Mutations in a minibinder against flagellar protein FliT

The target is the flagellar protein FliT from Fictibacillus.

Target sequence: MGTISRLLEITQQLSAHVMKGLPKDDRELYIQRVNELLDQREAFLEEIPAHFTEEEKRQGLAILQLNEGFEPELDRQLKEIKMDIMLMNQKKTQSAHYANPYASVSGDGMFFDKKN

Starting binder sequence: MTLKELAEEYISELQKIHDDIIRKVSKKPDKYSDEDIEQIKQDFKDVVDFINSIDDETDLRIYYGLVLAYMRPALAKN

The two are predicted to dock like this:
């Protein structure tokens, strides 16, 4: 199997993995696999020949098409994870504010009555 | 290693990739406008600012890993 065929195979695996979407659990494992596949891919990129057969040109076009497919999905995943982190931080801040001892003493504020 | 020290290490690694991307896109003015380059710089600043705002080590590792995964194909493409 030539270098371009191996690069295509790795790119197919990378695309398939990314296109499953950002998981709800085990996100570190998911991301580790993305970066491991990128490591393998970059190693083959360094071995790419200066001249391509007609078959290798077709394989190169397939690789480019896969890249155009999964790269926007990675961008969406970045926005999703940033949103999840921001929402978690916002909830922590709101919880600390509502646990204010003044609210316990007053007890009967309209806002807190609804939250009870 | 403190959370701040880890974030600084991650930002340093991302900065290297960012600098290479800027260098490569700057050599292609027929494809990338000055406005495109400024957007890339602003996007990276936003990444750095967000990394510095993360208060949980697991969240930091996850975000960094995905940013790294996003930026590496962009470097190779250009």
């Amino acid at each position: 199997m030539g270098t371009i065929s191996r690069l295509l195979e790795i790119t197919q695996q990378l695309s398939a993995h990314v296109m499953k979407g950002l998981p709800k659990d085990d996100r570190e494992l998911y991301i580790q696999r993305v970066n491991e596949l990128l490591d393998q891919r970059e190693a083959f990129l360094e071995e790419i020949p200066a001249h391509f057969t007609e078959e290798e040109k077709r394989q190169g076009l397939a690789i480019l098409q896969l890249n155009e497919g999964f790269e926007p999905e990675l961008d969406r995943q970045l926005k999703e994870i940033k949103m999840d982190i921001m929402l978690m931080n916002q909830k922590k801040t709101q919880s600390a504010h509502y646990a204010n001892p003044y609210a316990s003493v007053s007890g009967d504020g309209m806002f807190f009555d609804k939250k009870n | 290693m403190t959370l701040k020290e880890l974030a600084e290490e991650y930002i340093s690694e991302l900065q290297k990739i960012h600098d290479d991307i800027i260098r490569k896109v700057s050599k292609k003015p027929d494809k990338y406008s000055d406005e495109d380059i400024e957007q890339i710089k602003q996007d990276f600043k936003d990444v750095v600012d967000f990394i510095n705002s993360i208060d949980d080590e697991t969240d930091l590792r996850i975000y960094y890993g995905l940013v790294l995964a996003y930026m590496r194909p962009a470097l190779a493409k250009n």

All structures and binding effects described here are computed, and however reasonable they seem, none has been measured.

1. The starting design is the first baseline. V67T and Y70K change two residues in its third helix, where Val67 rests against the target's Leu78 and Tyr70 lies across Leu74, Asp75 and Leu78. Computed binding goes down sharply. The binder docks differently, with Lys70 against the target's Leu45 and Glu46 and Thr67 just grazing Ile48. More polar side chains probably suit the original leucine patch poorly, though the two effects cannot be separated.

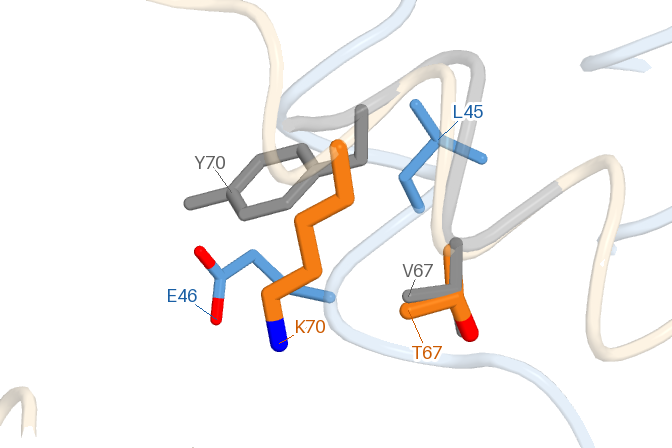
V67T and Y70K, with the old binder laid onto the new pose, old side chains in gray, new ones in orange and target Leu45 and Glu46 in blue. In every panel, a dashed line is a polar contact in that particular model; only those that persist from model to model count as bonds in the text.

2. D59M and R72F replace two charged residues in helix 3. Asp59 touches the target's Ile85, while Arg72 hydrogen-bonds to Asn35, leans on Leu38 and forms salt bridges with Asp39 and Glu42. The variant scores far below the baseline. No reliable binding pose emerges, so there are no new contacts to interpret. Loss of the arginine's charge pairs is a plausible cause, but D59M may contribute.

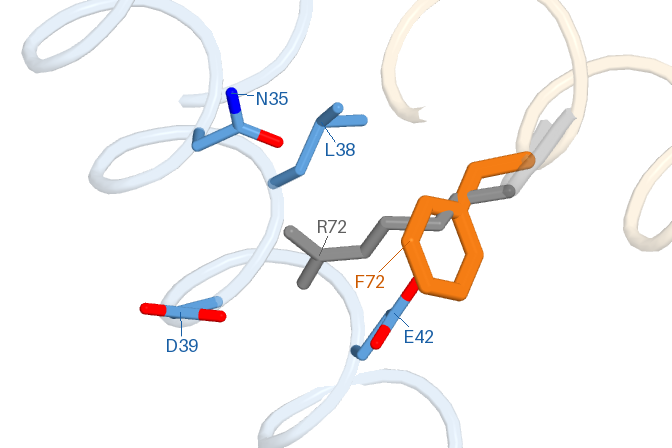
R72F laid onto the baseline pose, beside target Asn35, Leu38, Asp39 and Glu42.

3. R72I alone replaces the arginine that engages the target's Asn35, Leu38, Asp39 and Glu42. Predicted affinity is much lower. Isoleucine only brushes Leu38, and nearby contacts rearrange, including loss of the backbone hydrogen bond from binder Gly65 to Asn35. This acidic patch appears to need a long, positively charged partner, a role that a short hydrocarbon cannot fill.

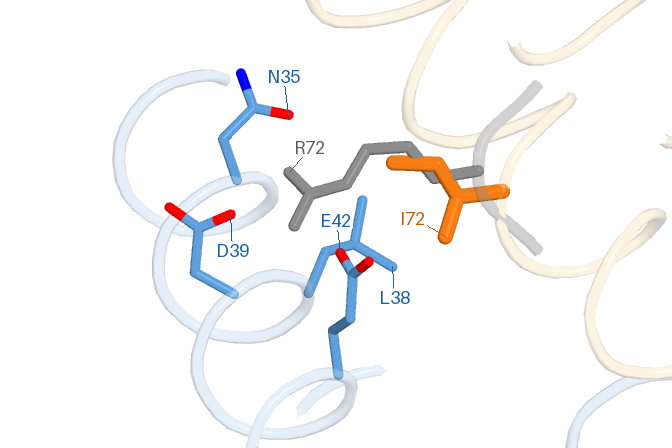
R72I with target Asn35, Leu38, Asp39 and Glu42.

4. F50Y adds a hydroxyl to the helix 2 ring that sits on the target's Lys82, Ile85 and Met86, and R61N shortens a helix 3 residue that scarcely reaches Glu28. The pair is predicted to be very harmful. The pose shifts: Tyr50 keeps only Lys82, Asn61 has no lasting partner, and binder Ile54 leaves Ile85. The hydroxyl may be hard to accommodate on a largely nonpolar surface, although R61N could share the blame.

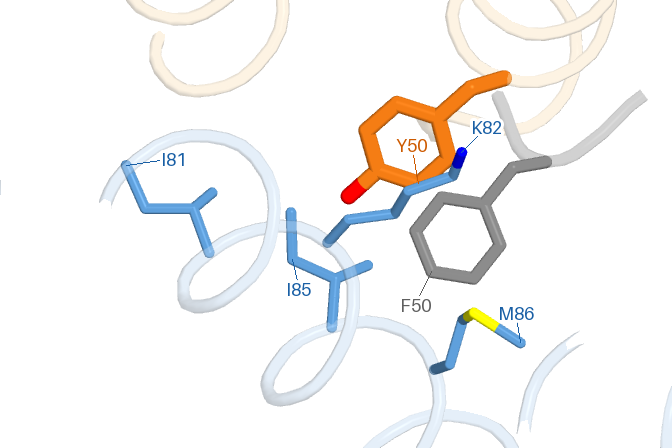
F50Y with target Ile81, Lys82, Ile85 and Met86.

5. F50H puts a smaller, more polar ring in place of the phenylalanine covering the target's Lys82, Ile85 and Met86. The result is inferior by the score. In a different pose, His50 hydrogen-bonds to the target backbone at Ile48 and Pro49 and touches Pro49 and Ala50. These contacts apparently do not make up for the hydrophobic ones left behind.

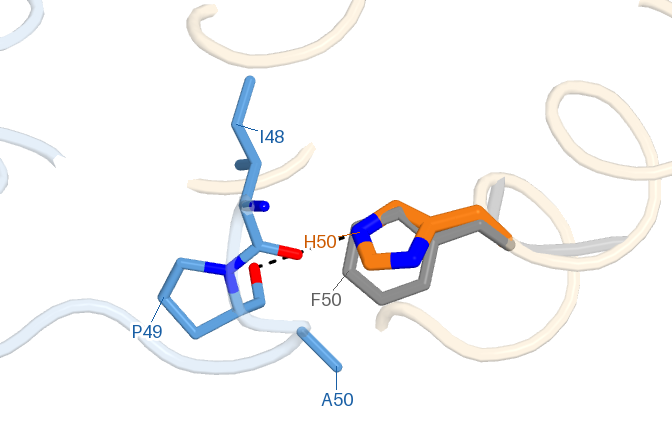
F50H near target Ile48, Pro49 and Ala50, with the old binder laid onto the new pose.

6. R61Y and A69H bring two rings into helix 3. Arg61 has only a glancing contact with the target's Glu28, and Ala69 lightly touches Val34, Asn35, Leu38 and Leu74. Computed binding goes down. The binder adopts another pose, with Tyr61 on the target's Leu61 and Leu64, and His69 touching Asn67 and Glu71 and hydrogen-bonding to Glu68 and Glu71. Histidine may be too large for the alanine's space, but neither mutation is tested alone.

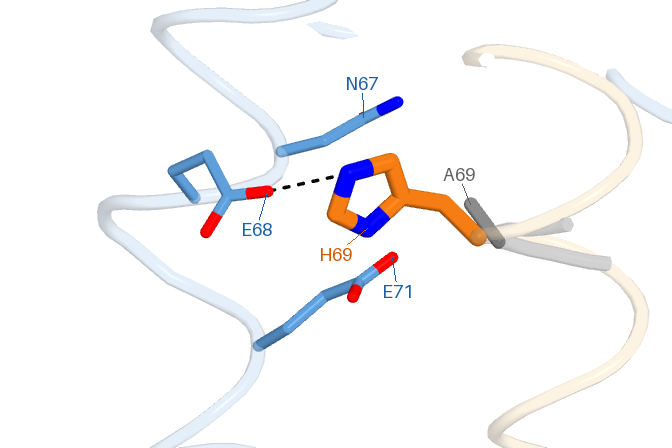
A69H near target Asn67, Glu68 and Glu71, with the old binder laid onto the new pose.

7. I62K introduces a charge in helix 3, where Ile62 nestles among the target's Arg27, Glu28, Ile31 and Ile81. This variant scores far below the baseline. The docking changes, and Lys62 makes only faint contact with Glu28. Although that glutamate could pair with a lysine, nonpolar packing against the two target isoleucines seems to matter more.

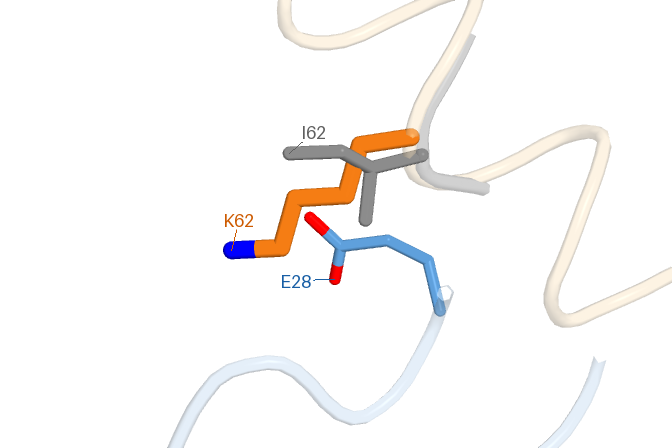
I62K near target Glu28, with the old binder laid onto the new pose.

8. F50Q exchanges the ring on the target's Lys82, Ile85 and Met86 for a flexible amide side chain. Predicted affinity is far lower. The binder is repositioned, with Gln50 against the target's Ala50. Glutamine lacks the broad hydrophobic face that probably holds helix 2 in place.

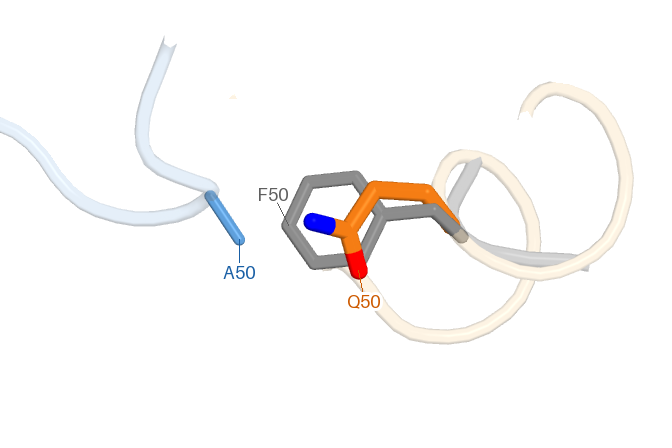
F50Q near target Ala50, with the old binder laid onto the new pose.

9. A76F enlarges a residue near the end of helix 3, where alanine only just reaches the target's Leu45. Computed binding goes up, and the variant becomes the baseline. Phe76 lies against the target's Glu42 and Leu45, while binder Pro73 loses contact with Glu71. The ring likely covers nonpolar surface that a methyl group leaves exposed, extending the interface.

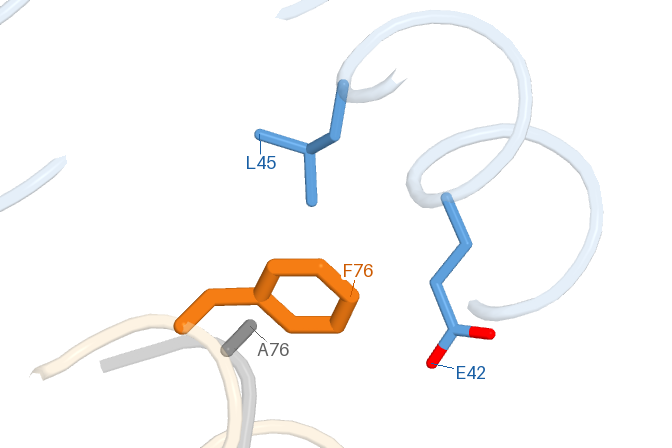
A76F with target Glu42 and Leu45.

10. With Phe76 in place, F50V substitutes a small branched hydrocarbon for the ring that meets the target's Lys82, Ile85 and Met86. The mutation is predicted to be very harmful. Val50 ends up beside the target's Ala50 in a different pose. Hydrophobic character alone seems insufficient here, and the ring's reach and area probably count too.

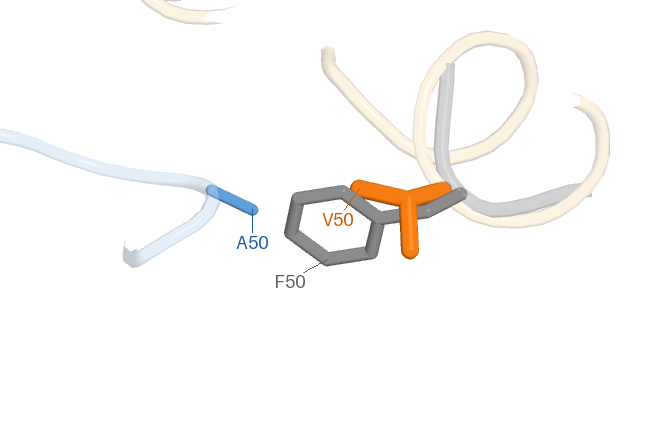
F50V near target Ala50, with the old binder laid onto the new pose.

11. D55K reverses a charge in the loop before helix 3, where Asp55 forms a salt bridge with the target's Lys92. The variant scores below the baseline. Lys55 merely skims the target's Asn89 and Thr93. Elsewhere, binder Phe76 gains contact with Arg41, and binder Arg72 loses a hydrogen bond to the Asn35 backbone. The likely cost is the exchange of an attractive charge pair for two like charges.

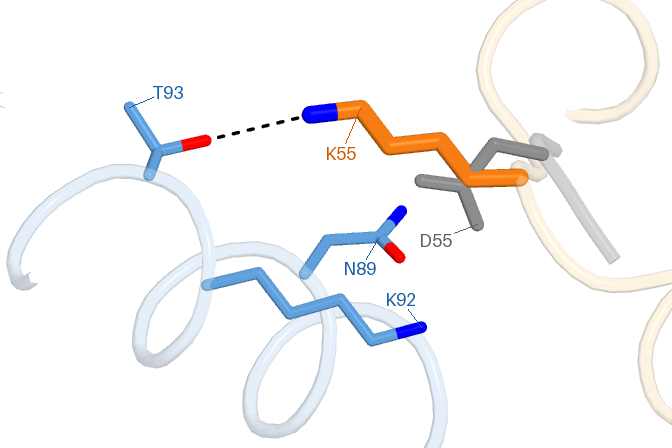
D55K with target Asn89, Lys92 and Thr93.

12. I54R alters the neighboring loop residue, which rests on the target's Ile85. Computed binding drops steeply. In a new pose, Arg54 touches the target's Ala50 and hydrogen-bonds to its backbone. Ile54 and Phe50 share Ile85 in the baseline, so a charged replacement plausibly breaks up a small hydrophobic cluster.

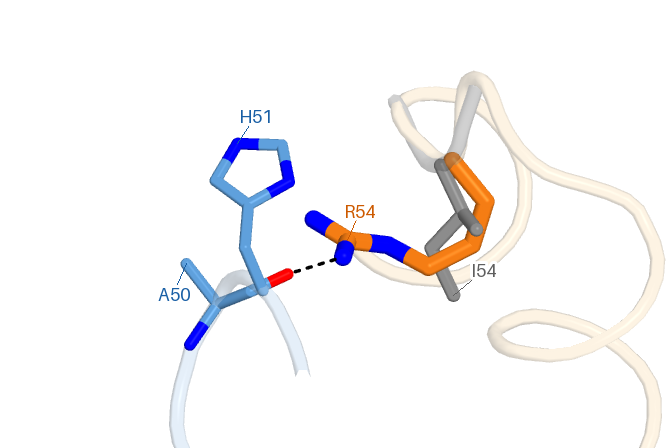
I54R near target Ala50 and His51, with the old binder laid onto the new pose.

13. A69Q lengthens the helix 3 alanine that lightly touches the target's Val34, Asn35, Leu38 and Leu74. By the score, it is greatly inferior. The binder cannot be placed with confidence, so the explanation rests on the baseline structure. Ala69 is surrounded by target residues, and its light contacts probably do not mean there is room for glutamine.

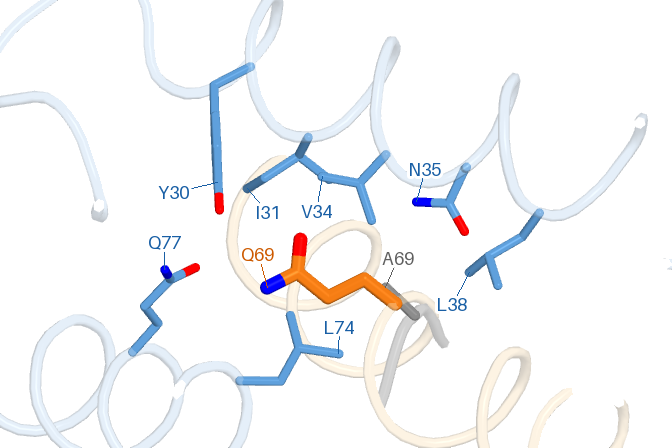
A69Q laid onto the baseline pose, among target residues including Ile31, Val34, Asn35, Leu38 and Leu74.

14. F50S leaves a small polar group where phenylalanine spans the target's Lys82, Ile85 and Met86. Predicted affinity is much lower. The pose changes, and Ser50 finds no consistent partner. Serine offers neither bulk nor hydrophobic surface, both of which this position appears to need.

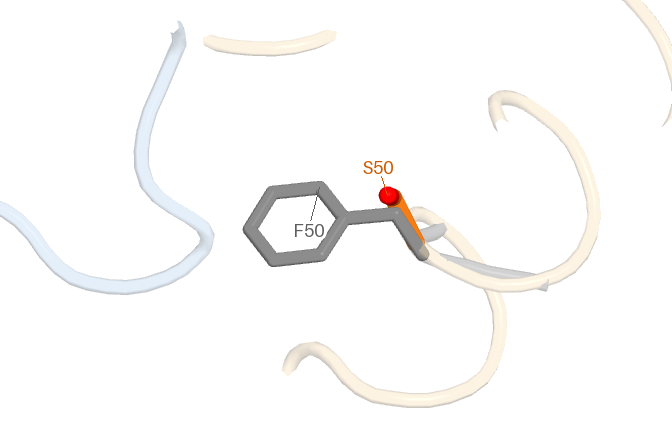
F50S, with the old binder laid onto the new pose and no target residue close enough to draw.

15. G65A adds a methyl group in helix 3, where the glycine backbone hydrogen-bonds to the target's Asn35. The change is predicted to be harmful. Ala65 keeps that bond and touches the target's Ile31, but binder Ile62 loses its own contact with Ile31. Alanine usually stabilizes a helix relative to glycine, yet here its methyl may displace a more useful contact.

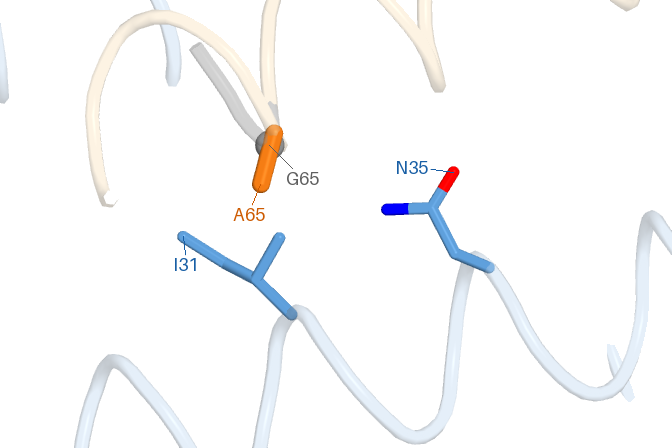
G65A with target Ile31 and Asn35.

16. T58K and L66M both fall in helix 3. Thr58 grazes the target's Glu28, and Leu66 sits among Ile31, Gln77, Leu78 and Ile81. The variant scores above the baseline, and both mutations are carried forward. Met66 keeps the leucine's partners and adds Leu74, while Lys58 still only grazes Glu28. Flexible methionine may fit better between the target's helices, and lysine may add some electrostatic attraction, but neither can be credited alone.

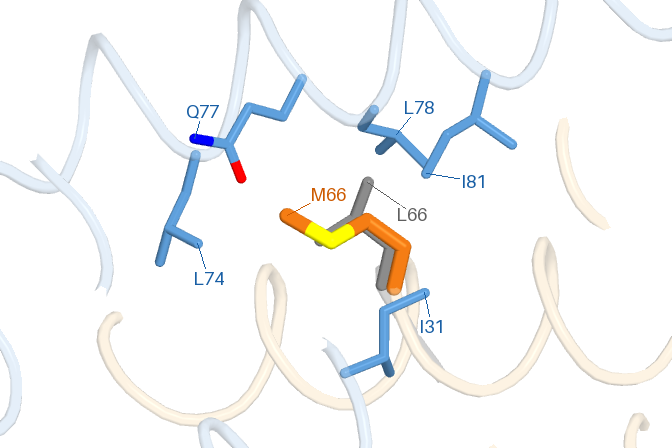
L66M with target Ile31, Leu74, Gln77, Leu78 and Ile81.

17. F50Q returns on a baseline that now carries Lys58, Met66 and Phe76, with Phe50 still on the target's Lys82, Ile85 and Met86. Computed binding goes down, though less steeply than in variant 8. The pose holds, with Gln50 retaining only Lys82 and binder Phe76 gaining Arg41. The altered helix 3 may now keep the binder in place, but the ring's hydrophobic contacts still seem to be missed.

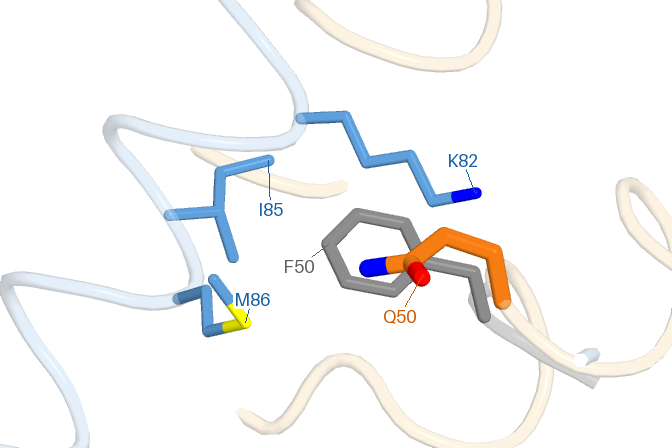
F50Q with target Lys82, Ile85 and Met86.

18. P73A replaces a helix 3 proline that touches the target's Glu71 in the current baseline. Predicted affinity is higher, and the mutation is kept. The Ala73 backbone hydrogen-bonds to the target's Asn67. Other binder residues adjust: Met66 trades Leu74 for Tyr30, Tyr70 trades Leu78 for Glu71, and Phe76 gains Arg41. Proline interrupts helical hydrogen bonding, so its removal may let this segment settle more comfortably against the target.

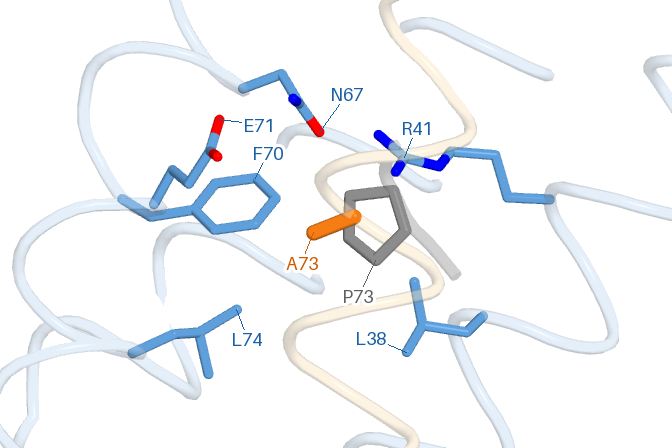
P73A with target Leu38, Arg41, Asn67, Phe70, Glu71 and Leu74.

The best design overall is variant 18, which combines T58K, L66M, P73A and A76F. It scores far above the starting design, and its interface is predicted with confidence.

Final binder sequence: MTLKELAEEYISELQKIHDDIIRKVSKKPDKYSDEDIEQIKQDFKDVVDFINSIDDEKDLRIYYGMVLAYMRAALFKN

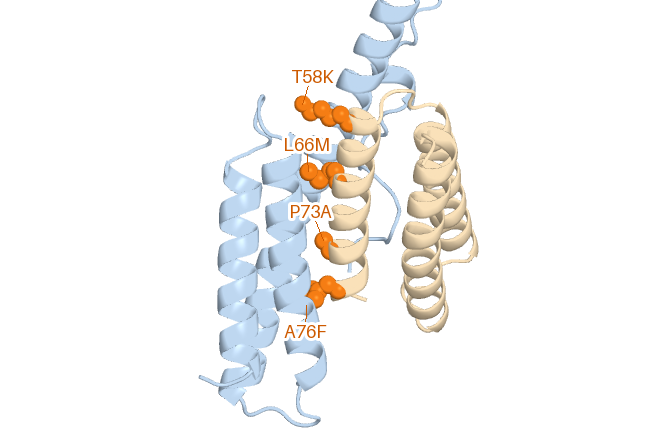
The final complex, with the target in pale blue, the binder in pale orange and the side chains changed by T58K, L66M, P73A and A76F as orange spheres.

The predictions favor a binder that lays a mostly nonpolar face of helix 3 along the target's Ile31, Leu74, Leu78 and Ile81. Binder Ile62, Tyr63, Met66, Val67 and Tyr70 supply that face. A second hydrophobic anchor, Phe50 with Ile54, covers the target's Ile85 and its neighbors, and every variant that replaces Phe50 scores lower. Complementary charges flank these regions, with binder Arg72 facing Asp39 and Glu42, and binder Asp55 facing Lys92. The final model also has salt bridges from binder Arg61 and Lys77 to Glu28 and Glu71, respectively, and contacts from helix 2 to the target's Met110, Phe112 and Lys114, though no variant isolates their value.

The preferred side-chain size depends on location. The predictions favor glycine at binder position 65 and alanine at 69, where space seems tight, alanine over proline at 73, and a large ring at 76, beside the target's Leu45. They disfavor charges in place of Ile54 or Ile62, the polar pair tried at 67 and 70, smaller or more polar residues at 50, added bulk at 65 or 69, and loss of the charge pairs at 55 and 72.